A tyrosine on a strand of the target, flanked by a second tyrosine and a proline, marks the middle of this site, with a group of arginines off to one side. The target is an EVE domain-containing protein from a Deltaproteobacteria bacterium, and its partner is a three-helix minibinder of 67 residues.

Target sequence: MPAFLLTWSPERFAWTDLPRMASRVRRGRRVCDSWSCARSKQIRRGDRLFMLRQGAEPRGLFGSGRASTDWYEGPNWRGPGYCHYVDLVYDVLLDPARDAILPREALRAGKLARVHWDTQSSGVRIPDEVVAELERTWASLSAGR

Starting binder: HSPPYDRDWLDRLLDFLERRFRRRLADDGMGAEDAEDLRERFERGLEYLRDHGPSDDDAVRAAFFRQ

Every structure and every effect on binding here comes from computation, with nothing measured.

At the start, the binder's first helix lays F16 and R23 against that tyrosine, target Y72. Its second helix offers E33, D34 and D37 to the target's arginines R20, R24 and R29, and its tail reaches target F13 and W77. In each round a script makes two substitutions in the reference, the best binder so far.

Round 1 makes R23E and D37N, which are predicted to be detrimental to binding. Binder R23 rests on target Y72, hydrogen bonds to it and forms a salt bridge with target D87. Glutamate keeps none of this, plausibly because it is shorter and repelled by D87. Asparagine likewise gives up binder D37's salt bridges to target R20 and R24. The binder's own R20 moves onto Y72, apparently without making up the loss, and the reference stands.

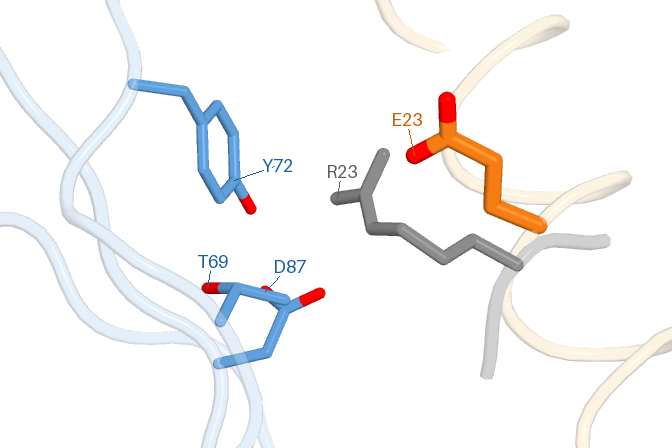
R23E beside target T69, Y72 and D87, with the old side chain gray, the new one orange and target residues blue. Here and below, any dashes link polar atoms that lie close in one sampled model; the description keeps to bonds found in a majority of the models.

Round 2 brings D37E and F65V, and next to the reference this variant is expected to bind far worse. It has no reliable placement, so only the old contacts can be read. Glutamate preserves the charge facing target R20 and R24 but lengthens the reach, while valine removes the ring lying against target W77 and Y85. Either could be responsible.

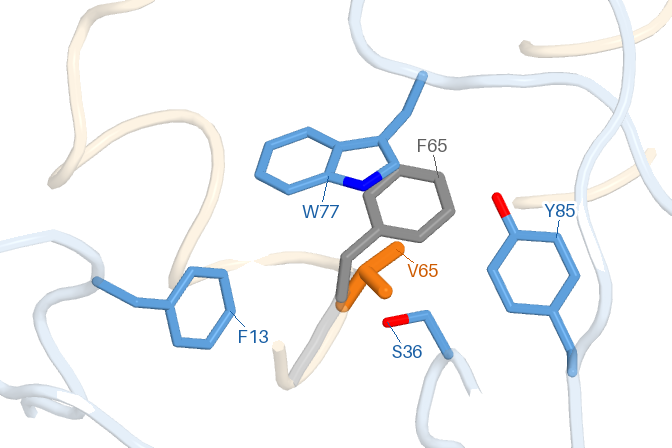
F65V with target F13, S36, W77 and Y85.

Following F16Y and R41P in round 3, the target should be bound far more weakly. The modelled complex is too uncertain to interpret. Binder F16 normally fits against target Y72, G74, P75 and Y85, where a hydroxyl may be hard to bury. Replacing binder R41 removes a positive charge near target R20, but proline is likely to disrupt the second helix.

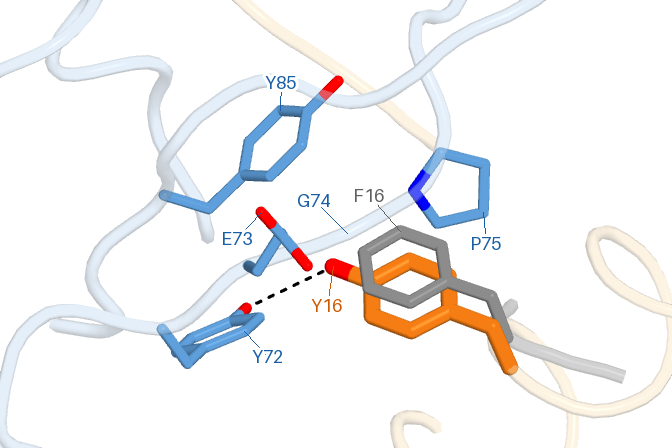
F16Y among target Y72, G74, P75 and Y85.

When R12K and A62L are applied in round 4, predicted binding weakens sharply, and no dependable arrangement emerges. Binder R12 only grazes target P75 and Y82, and binder A62 only brushes target F13 and A14. Such light contacts don't explain so large a loss.

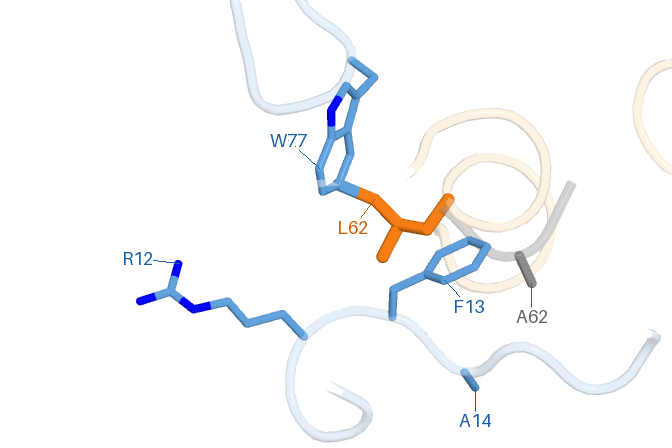
A62L near target R12, F13, A14 and W77.

Take P4Y and D34Q, in round 5: they badly hurt computed binding. The binder's position becomes uncertain. Its P4 hardly reaches target P80, whereas its D34 forms salt bridges with both target R24 and R29. Losing that charge is the likelier cause, though the pair doesn't isolate it.

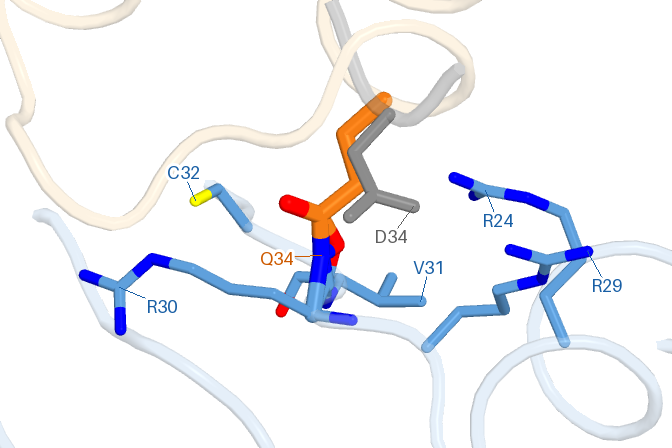
D34Q with target R24, R29, R30 and C32.

In round 6, L13Y and F16Y are strongly detrimental to predicted binding. No trustworthy complex results. Binder L13 sits at the edge of target P75, one helical turn from binder F16, so two tyrosines may crowd the same surface. Tyrosine at 16 has now appeared in two poor variants, though never alone.

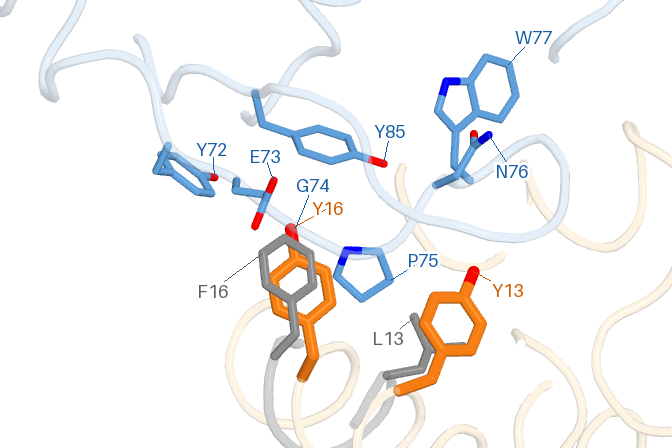
F16Y and L13Y against target Y72, P75, W77 and Y85.

Round 7's variant, D34E with R66E, is modelled to bind far worse than the reference. Its docking is unresolved. Binder R66 lies against target F13, W15 and W35 and pairs with target D33, so glutamate would turn an attraction into a repulsion. The extra methylene at binder position 34 could also misalign its bridges to target R24 and R29.

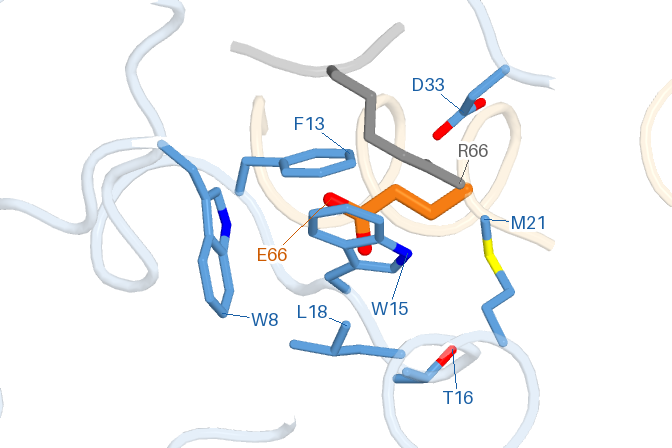
R66E, laid onto the earlier pose, with target F13, W15 and D33.

After G29W and D34Y in round 8, the target is expected to be held much less well. Again the model cannot place the binder with confidence. Tyrosine removes the acid between target R24 and R29. Binder G29 scarcely meets target R30, but tryptophan may strain a loop that glycine negotiates easily.

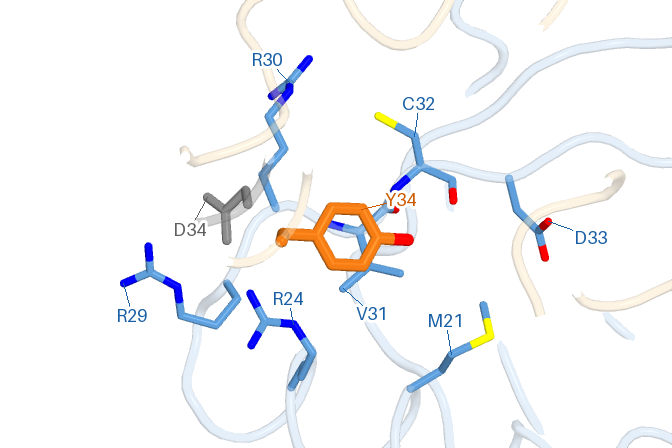
D34Y, laid onto the earlier pose, with target R24, R29 and R30.

With E33K and D37A applied in round 9, the interaction should weaken greatly. There is no credible new geometry to inspect, but the two binder acids had between them paired with target R20, R24 and R29. Removing both and adding a lysine probably leaves the helix poorly matched to that positive patch. The starting design is still the reference.

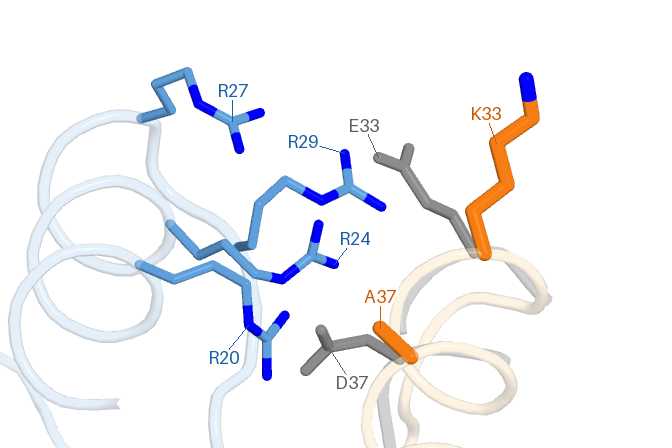
E33K and D37A, laid onto the earlier pose, facing target R20, R24, R27 and R29.

Now consider L17Q and D37F, in round 10: they help predicted binding. Binder position 37 trades its salt bridges for packing against target R20, M21 and R24. Arginine has a long hydrocarbon stem, and two of them beside a methionine can make a good seat for a ring, one that asparagine, glutamate and alanine presumably could not fill. Binder E40 takes over the salt bridge to target R20, binder R41 no longer crowds that arginine, and binder W9 gains a hydrogen bond to the backbone of target N76. Position 17 makes no lasting contact before or after, so F37 is the more visible contributor, though unproven. Both substitutions enter the reference.

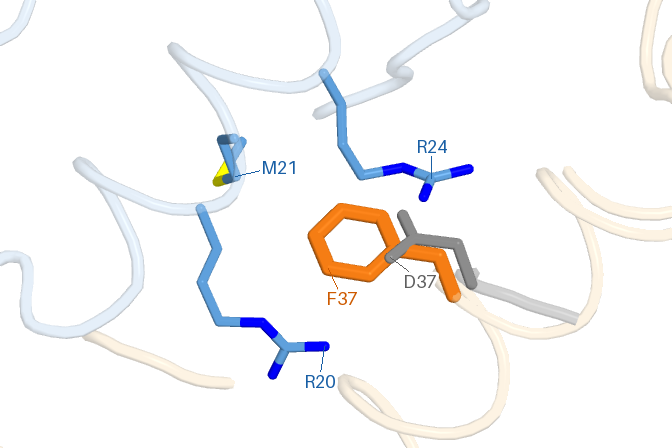
D37F with target R20, M21 and R24.

Round 11 introduces F64Y and Q67T, which are about neutral as far as computed binding goes. Neither ring at binder position 64 engages the target steadily, and threonine loses the contact that binder Q67 now makes with target W77. Binder W9 lets go of target N76 and G79, while binder R24 gains packing on target D87. The reference is kept.

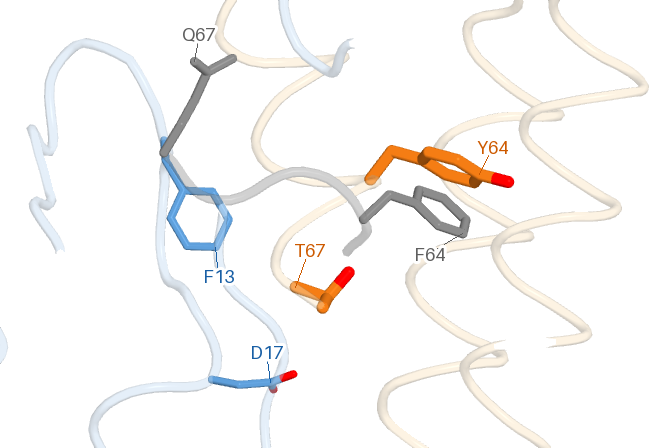
Q67T and F64Y near target F13 and D17, with the old binder laid onto the new pose.

Round 12 carries M30L and F65R, and compared with the reference it is predicted to bind better. Binder M30 lay on target C32, whereas leucine lies on target R30. Arginine at 65 leaves target W77 and just skims target F13, but binder F64 steps in against the tryptophan, so an aromatic partner remains. Binder R66 meanwhile loses target W15 and D33. With this much exchange, the contacts don't clearly account for the gain. Both substitutions are carried forward.

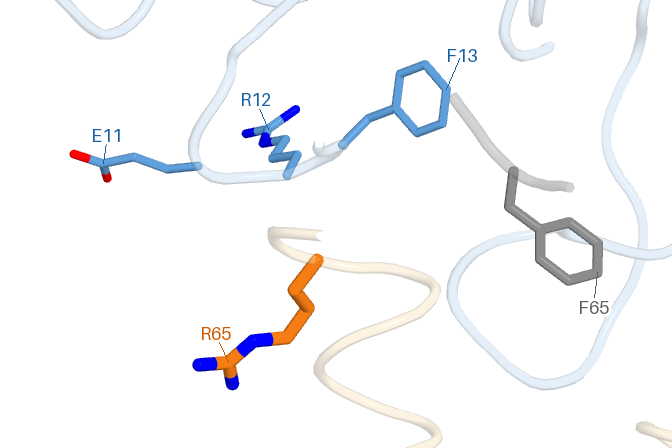
F65R near target E11, R12 and F13, with the old binder laid onto the new pose.

Following L38R and R41H in round 13, the target should be bound far worse than by the reference. The variant finds no convincing position. By now binder R41 packs against target M21, hydrogen bonds to the backbone of target C32 and pairs with target D33, and a shorter, mostly neutral histidine is unlikely to do the same. Binder L38 has no regular target contact, but arginine there may disturb the bundle or add unwelcome positive charge.

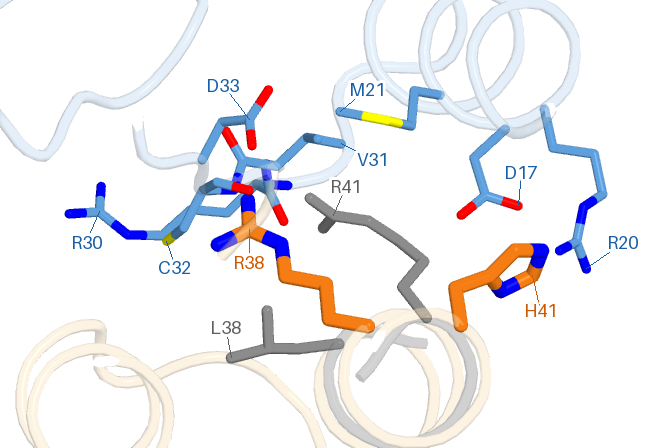
R41H and L38R, laid onto the earlier pose, with target M21, C32 and D33.

When round 14 applies L30A and R66K, binding is expected to weaken. Alanine loses leucine's packing on target R30, and lysine gives up binder R66's faint touch on target F13 and A14. Binder R24 picks up target C32, seemingly too little in return. The lost leucine contact is the more obvious cost, and neither substitution is kept.

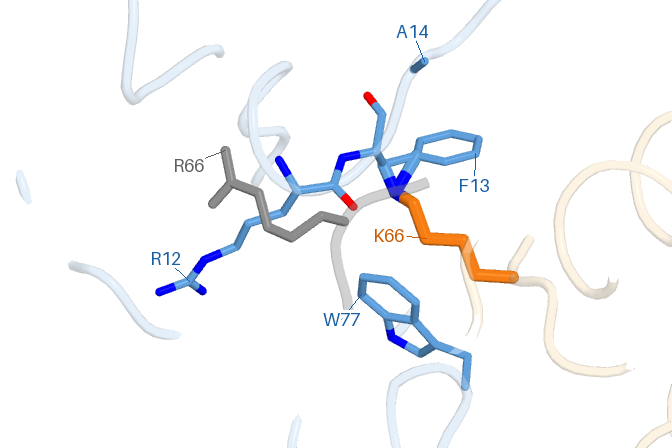
R66K near target F13, A14 and W77, with the old binder laid onto the new pose.

Turn to F16A and R41E, in round 15: they severely hurt modelled binding. The complex is no longer well defined. Alanine strips away the ring covering target Y72, G74, P75 and Y85, and glutamate puts an acid where arginine paired with target D33. Either might be enough alone.

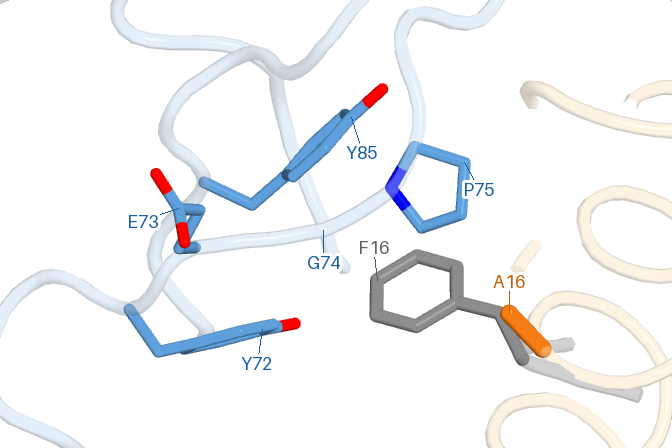
F16A with target Y72, G74, P75 and Y85.

In round 16, R24Q and D28N are beneficial for predicted binding. Glutamine retains binder R24's hydrogen bond to target S34 and its contact with target D87, while packing against target C32 and hydrogen bonding to the backbone of target D33. Binder D28 had no steady partner, but asparagine settles against target C32 and V89, hydrogen bonds to target S68 and uses its backbone to bond to target R30. Neutral amides may simply be easier to bury against these strands than charges. Nearby, binder D34 gains a bond to the backbone of target R30, and binder L38 reaches target C32. This variant becomes the reference.

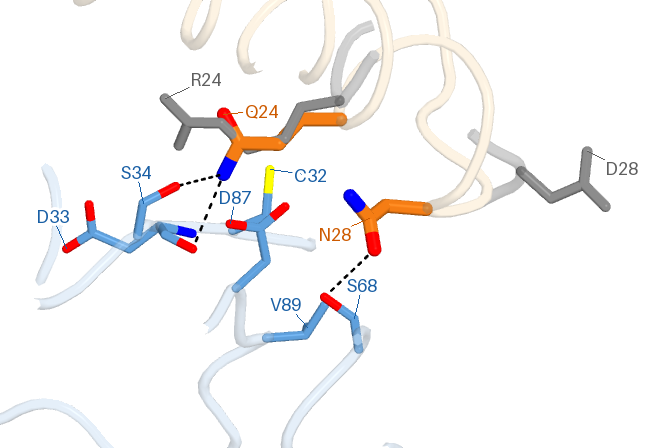
R24Q and D28N with target C32, D33, S34, S68, D87 and V89.

The round 16 variant is the best design overall, carrying L17Q, R24Q, D28N, M30L, D37F and F65R. Its interface is confidently modelled, and it is predicted to bind far better than the start.

Final binder: HSPPYDRDWLDRLLDFQERRFRRQLADNGLGAEDAEFLRERFERGLEYLRDHGPSDDDAVRAAFRRQ

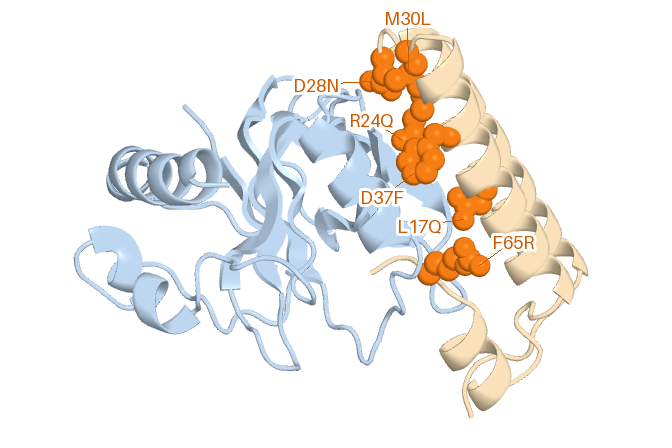
The final complex, with the target pale blue, the binder pale orange and side chains that differ from the start as orange spheres.

The predictions favor a first helix with phenylalanine at 16 on the target's Y72, G74, P75 and Y85, arginine at 23 spanning target Y72 and D87, and tryptophan at 9 on target G79 and P80. Around target C32 they favor neutral amides at binder positions 24 and 28, with leucine at 30 against target R30. On the second helix they favor acids at 33, 34 and 40 for the target's arginines, phenylalanine at 37 beside target M21, and arginine at 41 for target D33. The tail is more adaptable, though the favored designs keep a ring against target W77. Since the substitutions came in pairs, individual preferences remain inferences, but the predictions argue against shrinking or hydroxylating binder F16, replacing binder D34, reversing the charge at binder positions 23, 33 or 41, and putting proline into the second helix.